User: An arginine on the target, a tetratricopeptide repeat protein from Aeromonas, sits beside both an aspartate and another arginine from a 68-residue minibinder. How is the interface arranged around it?

The target sequence is MEQLQNLKAEGRIEEARQHGLLQLAEHPQDAELHYEVAGLHDNLGREAQAILLYQRAIALGLTGEALRGAWLGLGAPQSSTWRRWRP

The starting binder is PSEEEDTREDELEERLIIAVIRDKERIAQRMMKNGAPPEDVEEVLREIPGLKRELKRAIRKRLRRARQ

Backbone model:
Amino acid sequence: MEQLQNLKAEGRIEEARQHGLLQLAEHPQDAELHYEVAGLHDNLGREAQAILLYQRAIALGLTGEALRGAWLGLGAPQSSTWRRWRP
Amino acid sequence: PSEEEDTREDELEERLIIAVIRDKERIAQRMMKNGAPPEDVEEVLREIPGLKRELKRAIRKRLRRARQ
């Protein structure tokens, strides 16, 4: 977790993504970690994977500001989710 | 090496899709046990068909890579 945050702070996003994937293998039930890794995928334009990771984070019990952030990430223009908000 | 990263990425994608499908099934089951309105249960389940299509596509992608 600390190394993940260090890589992010240094702007080394692809390295942070790879480290985050390894961390997910160690902590498969960590809601916050799924949210963090989702954001890294989003930053790199890997939207399909980001959506899956955001949804997983919410299902694992994400709360607070991170939950709001995950909902915003899922609200990005996507054919299935975004269209629901335009009746 | 690069091939190992591609394999890891394919396996992650498949596992994430499966996990999300299972998450939605578990949530819907709990909602039904707790007496949630049927329309709320339907909203949760509505995304599963699309996820199953994505899973099928991810599996075909992995199998194509394995043949090369």
């Amino acid at each position: 977790m600390e190394q993940l945050q260090n890589l992010k702070a240094e702007g080394r996003i692809e390295e942070a993504r790879q480290h985050g994937l390894l961390q997910l293998a160690e902590h498969p039930q960590d809601a916050e970690l799924h949210y963090e890794v989702a954001g890294l995928h989003d930053n790199l334009g890997r939207e399909a994977q980001a959506i899956l990771l955001y949804q997983r984070a919410i299902a694992l019990g994400l709360t607070g500001e991170a939950l709001r952030g995950a909902w915003l990430g899922l609200g990005a223009p996507q054919s299935s989710t975004w269209r629901r908000w335009r009746p | 090496p690069s091939e190992e990263e591609d394999t890891r990425e394919d396996e992650l994608e498949e596992r994430l899709i499966i996990a999300v499908i299972r998450d939605k099934e578990r949530i819907a089951q709990r909602m039904m046990k707790n007496g949630a309105p049927p329309e709320d249960v339907e909203e949760v389940l509505r995304e599963i068909p699309g996820l199953k299509r994505e899973l099928k596509r991810a599996i075909r992608k992995r199998l194509r890579r394995a043949r090369q």

Reply: That arginine is target R56. It forms a salt bridge with binder D23, rests against binder A19 and lies near the like charge of binder R26. Along the same first helix, binder L12, L16, I17 and V20 cover a patch made of target L21, L52, L53 and Q55, while binder E9 pairs with target R17 and R46. All structures and binding changes here are computed by a model, not measured.

User: What happens with V to H at position 20 of the binder?

Reply: V20 lies against target L52 and Q55. This candidate is predicted to bind far more weakly, so the starting design remains the baseline. No reliable bound arrangement emerges, which suggests that the larger, more polar histidine fits poorly in valine's space.

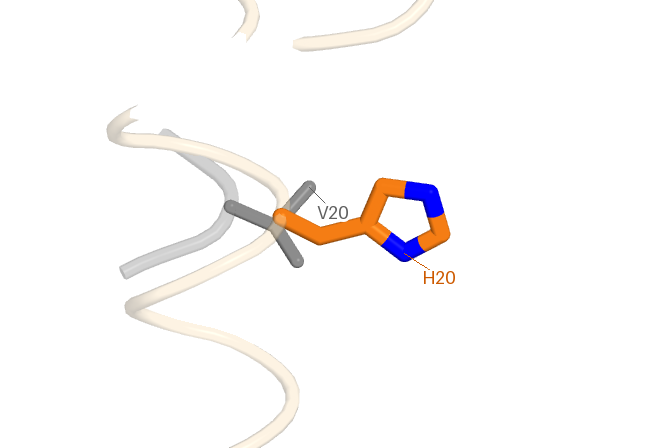
V to H at position 20, with the old binder overlaid on the new pose; close-ups show the old side chain gray, the new one orange and target residues blue, though none is near enough here. These views use one predicted model apiece and draw its polar contacts as dashes; a bond that most other predictions lack is treated as absent in the text.

User: What about I to E at position 27?

Reply: I27, farther along the first helix, only grazes target A59. Predicted affinity is about the same, and the baseline stays. The glutamate finds no lasting partner, and there is probably little contact to lose.

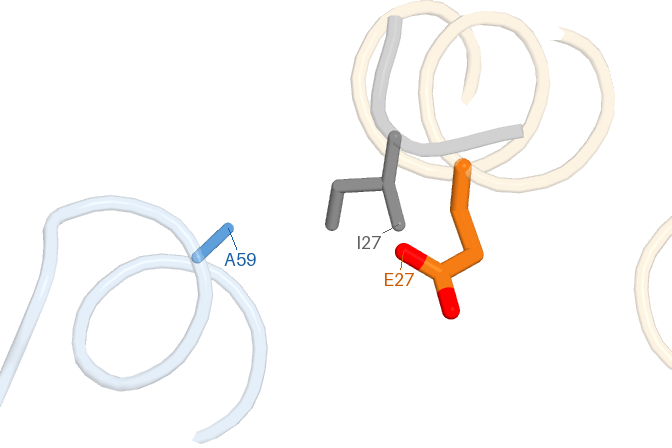
I to E at position 27, with target A59.

User: And I to M at position 17?

Reply: I17 leans on target L52. The swap leaves predicted affinity essentially unchanged and is not kept. Methionine touches the same leucine, while binder E13 gains a hydrogen bond to target Q49. Either hydrophobic side chain seems to serve.

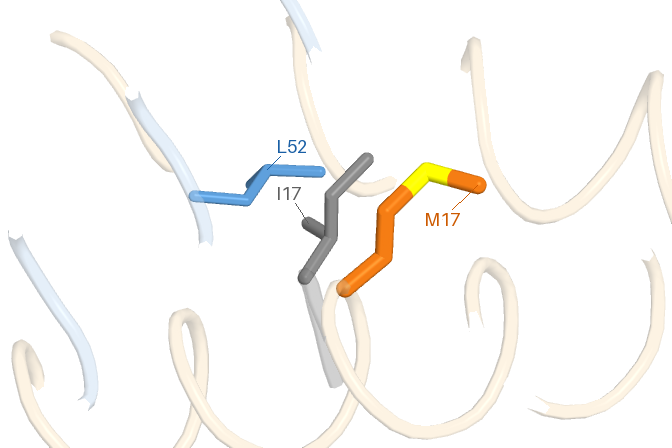
I to M at position 17, with target L52.

User: How does L to F at position 16 fare?

Reply: L16 nestles against target L52 and L53. Predicted affinity falls sharply, so leucine stays. The candidate has no dependable placement on the target, perhaps because a rigid aromatic ring is too bulky for the middle of this interface.

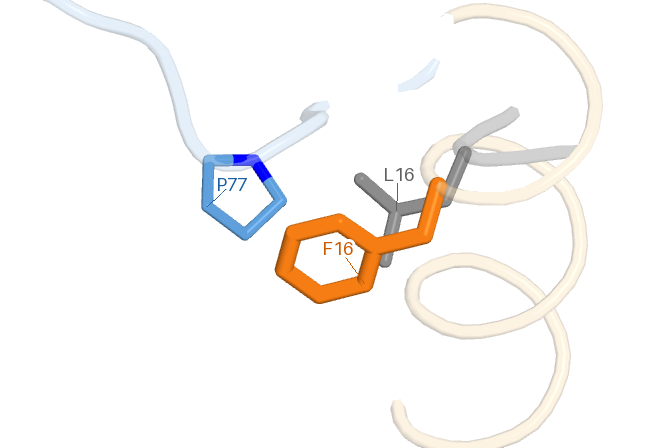
L to F at position 16, with the old binder overlaid on the new pose and target P77 drawn.

User: What does E to F at position 13 do?

Reply: E13, on the first helix, makes only glancing contact with target Q49 and L52. The swap is expected to enhance affinity, and this candidate becomes the baseline. F13 settles against target Q49. Its ring probably covers this partly nonpolar surface better than a carboxylate, which is costly to remove from water.

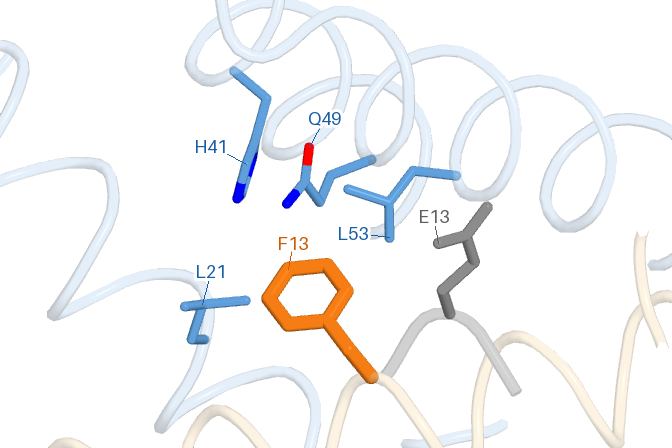
E to F at position 13, with target L21, H41, Q49 and L53.

User: On that baseline, what about R to Y at position 8?

Reply: R8 rests on target L22. Predicted binding is comparable, and arginine stays. The tyrosine just brushes target L21 and A25, while binder P37 and D40 pick up contacts with target W85. These gains may offset the lost packing.

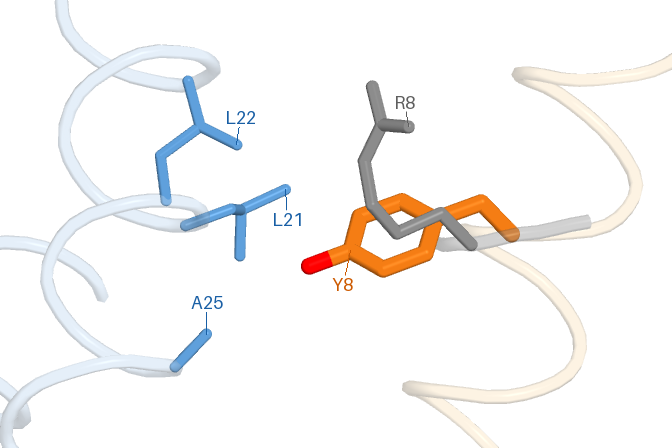
R to Y at position 8, with target L21, L22 and A25.

User: And E to K at position 39?

Reply: E39, on the second helix, has no consistent target partner. Reversing its charge hardly moves predicted affinity, so the baseline holds. Lysine is equally unengaged, which probably explains the tolerance. Elsewhere, binder I27 meets target W82, and binder E47 loses its hydrogen bond to target Q55.

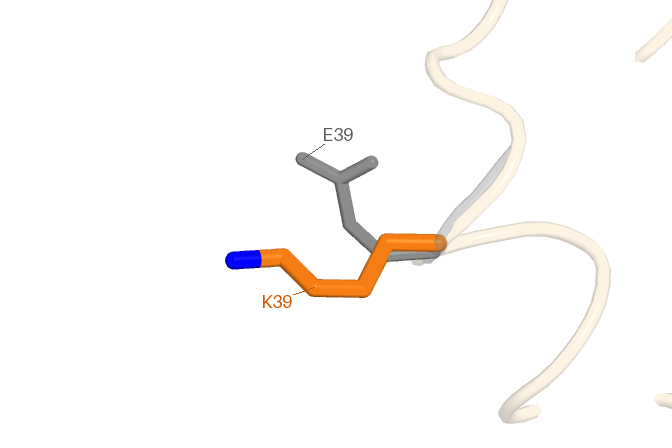
E to K at position 39, with the old binder overlaid on the new pose and no target residue near enough to draw.

User: What comes of E to Q at position 54?

Reply: E54 also sits on the second helix without a stable target contact. This candidate is predicted to bind more tightly and becomes the baseline, carrying F13 with it. Q54 lightly touches target A48 and L52. Removing a charge near these nonpolar residues may help, though such faint contacts explain little.

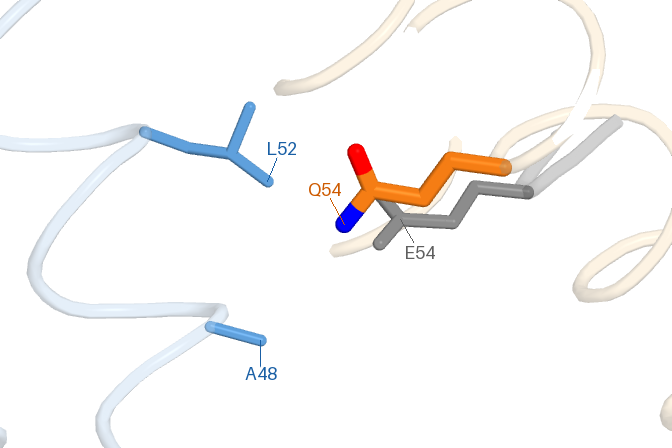
E to Q at position 54, with target A48 and L52.

User: How about E to R at position 43?

Reply: E43, on the second helix, hydrogen bonds to target T81. Predicted affinity stays level, and the swap is set aside. Arginine makes no persistent contact, so that bond appears to contribute little.

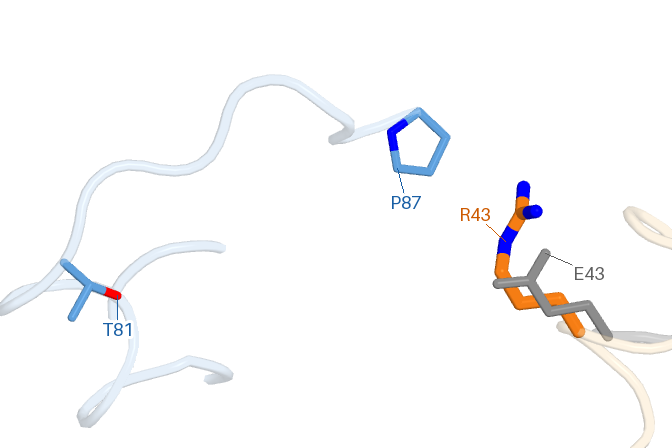
E to R at position 43, with target T81 and P87.

User: What about E to N at position 9?

Reply: E9 forms salt bridges with target R17 and R46 and lies against target L21. The swap is expected to reduce affinity, so glutamate stays. Asparagine only skims target R17 and L21, although binder R8 gains contact with target L22. The shorter, neutral side chain probably cannot replace the charge pairing.

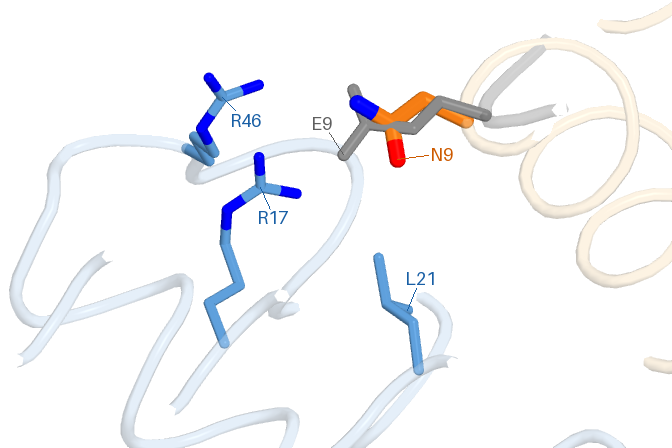
E to N at position 9, with target R17, L21 and R46.

User: And R to Y at position 30?

Reply: R30, late in the first helix, sits against target P87. The candidate matches the baseline in silico and is not adopted. Tyrosine lies on target W85 instead, apparently trading one peripheral contact for another of similar worth.

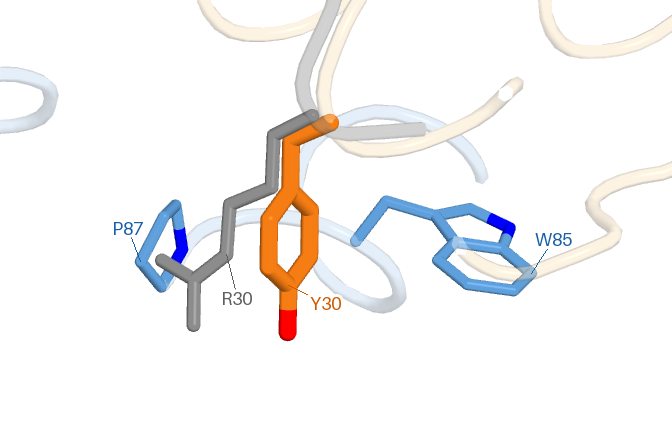
R to Y at position 30, with target W85 and P87.

User: What happens with V to A at position 20?

Reply: V20 still contacts target L52 and Q55. Predicted affinity is much lower, and valine stays. Alanine scarcely reaches either residue. Binder D23 also loses its packing against target R56, and binder F13 shifts from target A48 and L52 to H41 and L53. Together with the histidine result, this suggests a closely fitted space that suits a medium-sized nonpolar group.

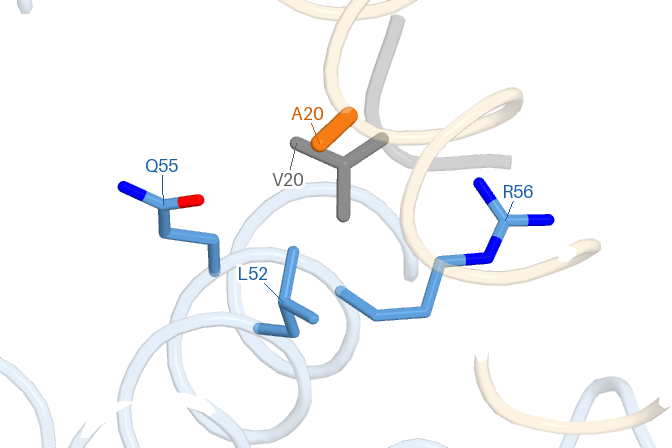
V to A at position 20, with target L52, Q55 and R56.

User: How does F to V at position 13 compare?

Reply: In this baseline, F13 spreads over target A48, Q49 and L52. The candidate underperforms in silico, so phenylalanine remains. Valine keeps only a light touch on target Q49, while binder R8 gains contact with target L22. Since both glutamate and valine trail the ring, size and nonpolar character probably matter together.

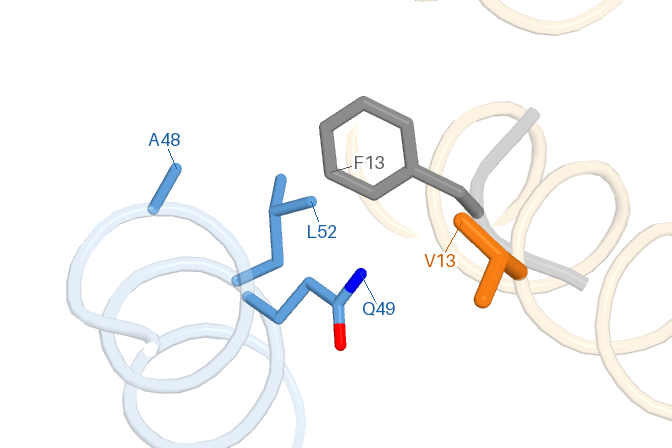
F to V at position 13, with target A48, Q49 and L52.

User: What about L to I at position 12?

Reply: L12 now has only marginal contact with target L21. Predicted affinity rises, and I12 joins F13 and Q54 in the baseline. Isoleucine fits against target L21, and binder F13 moves from target A48 and L52 onto L21, H41 and L53. Branching nearer the backbone may let these neighboring binder residues sit more snugly.

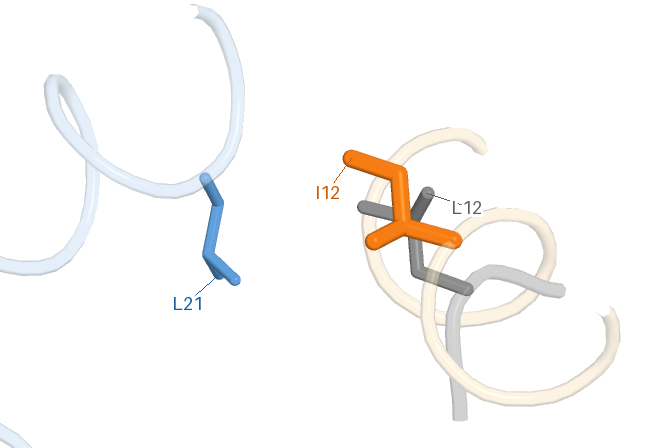
L to I at position 12, with target L21.

User: And I to V at position 27?

Reply: I27 has no regular target partner in this baseline. There is no real change in predicted affinity, so isoleucine stays. Valine meets target W82, while binder V20 loses a contact with target R56. As with glutamate, the side chain here seems to matter little.

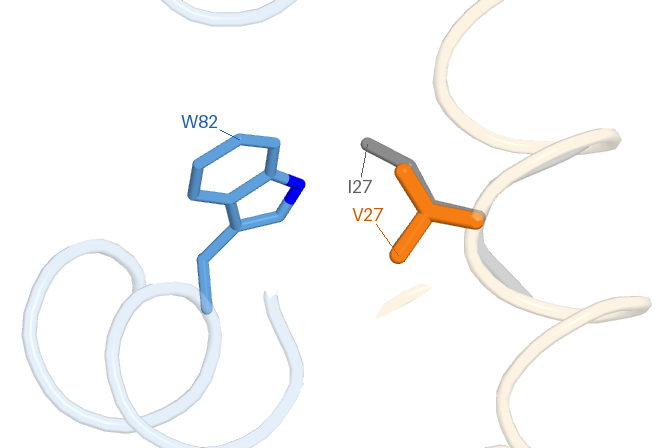
I to V at position 27, with target W82.

User: What does E to I at position 43 do?

Reply: E43 lies against target T81 and hydrogen bonds to it. The candidate is predicted to bind about as tightly, and the baseline is unchanged. Isoleucine merely grazes target R86, again suggesting that the threonine contact is dispensable.

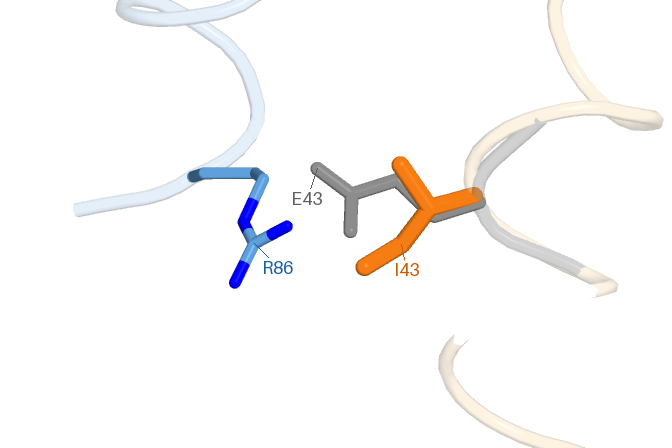
E to I at position 43, with the old binder overlaid on the new pose and target R86 drawn.

User: How about E to Q at position 5?

Reply: E5, near the start of the first helix, makes no sustained target contact. This candidate outperforms the baseline in silico and replaces it. Q5 brushes target Q18 and L22, and binder I12 gains contact with target A25, although binder E9 loses its salt bridge to target R46. A neutral side chain may help this end of the helix settle, but the contacts give no clear explanation.

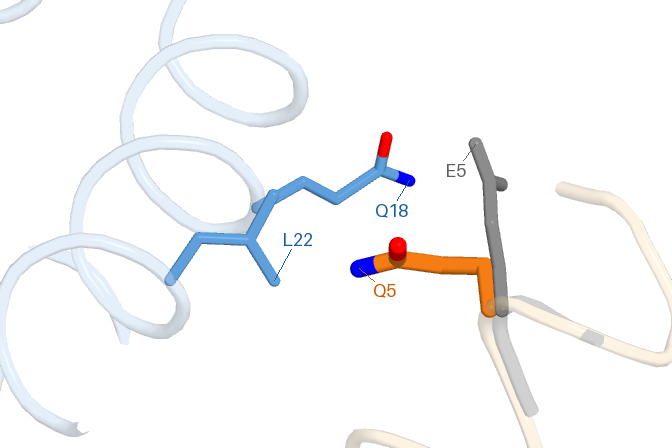
E to Q at position 5, with target Q18 and L22.

User: What does E to R at position 43 give on this baseline?

Reply: Here E43 has no firm contact with the target. Predicted affinity is again similar, and the swap is not kept. Arginine finds no partner either, consistent with a position that tolerates either charge.

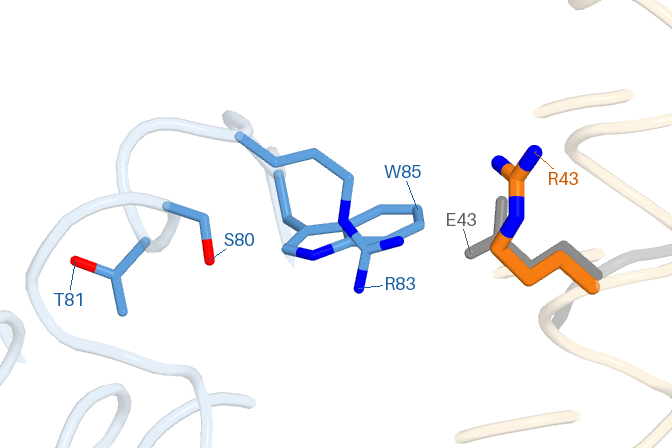
E to R at position 43, with target S80, T81, R83 and W85.

User: And E to L at position 47?

Reply: E47, on the second helix, now only just reaches target Q55. Predicted affinity holds steady, and so does the baseline. Leucine forms no lasting contact, so its added nonpolar surface probably goes unused.

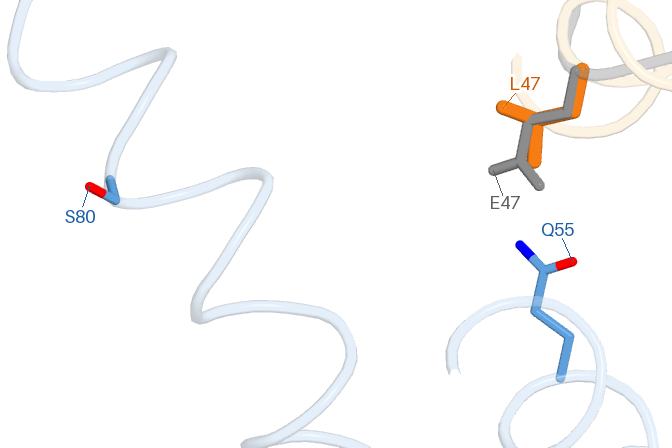
E to L at position 47, with target Q55 and S80.

User: Which candidate is best overall?

Reply: It is the one combining E to Q at position 5, L to I at position 12, E to F at position 13 and E to Q at position 54. It is predicted to bind far more tightly than the start, with a confidently modelled interface.

Its sequence is PSEEQDTREDEIFERLIIAVIRDKERIAQRMMKNGAPPEDVEEVLREIPGLKRQLKRAIRKRLRRARQ

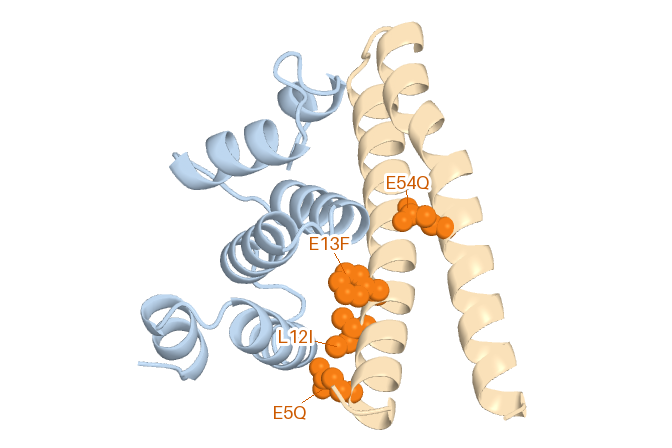
The whole final complex, with the target pale blue, the binder pale orange and side chains that differ from the start as orange spheres.

User: What does this target want from a binder?

Reply: The predictions favor a helix with a closely fitted nonpolar face over target L21, L52 and L53. On the binder, that means isoleucine at 12, a large hydrophobic group such as phenylalanine at 13, leucine at 16, isoleucine or methionine at 17, and valine at 20.

Acidic residues flank that face. Binder E9 pairs with target R17 and is favored over asparagine. Binder D23 pairs with target R56, binder D40 pairs with target R84, and binder M31 and A36 rest on target W85, though no swap tests those positions. At the margins, glutamine is favored over glutamate at binder positions 5 and 54, while the swaps at 8, 27, 30, 39, 43 and 47 make little predicted difference.

The predictions argue against removing the binder's acid at 9 or shrinking its ring at 13, and most strongly against phenylalanine at 16 and histidine or alanine at 20.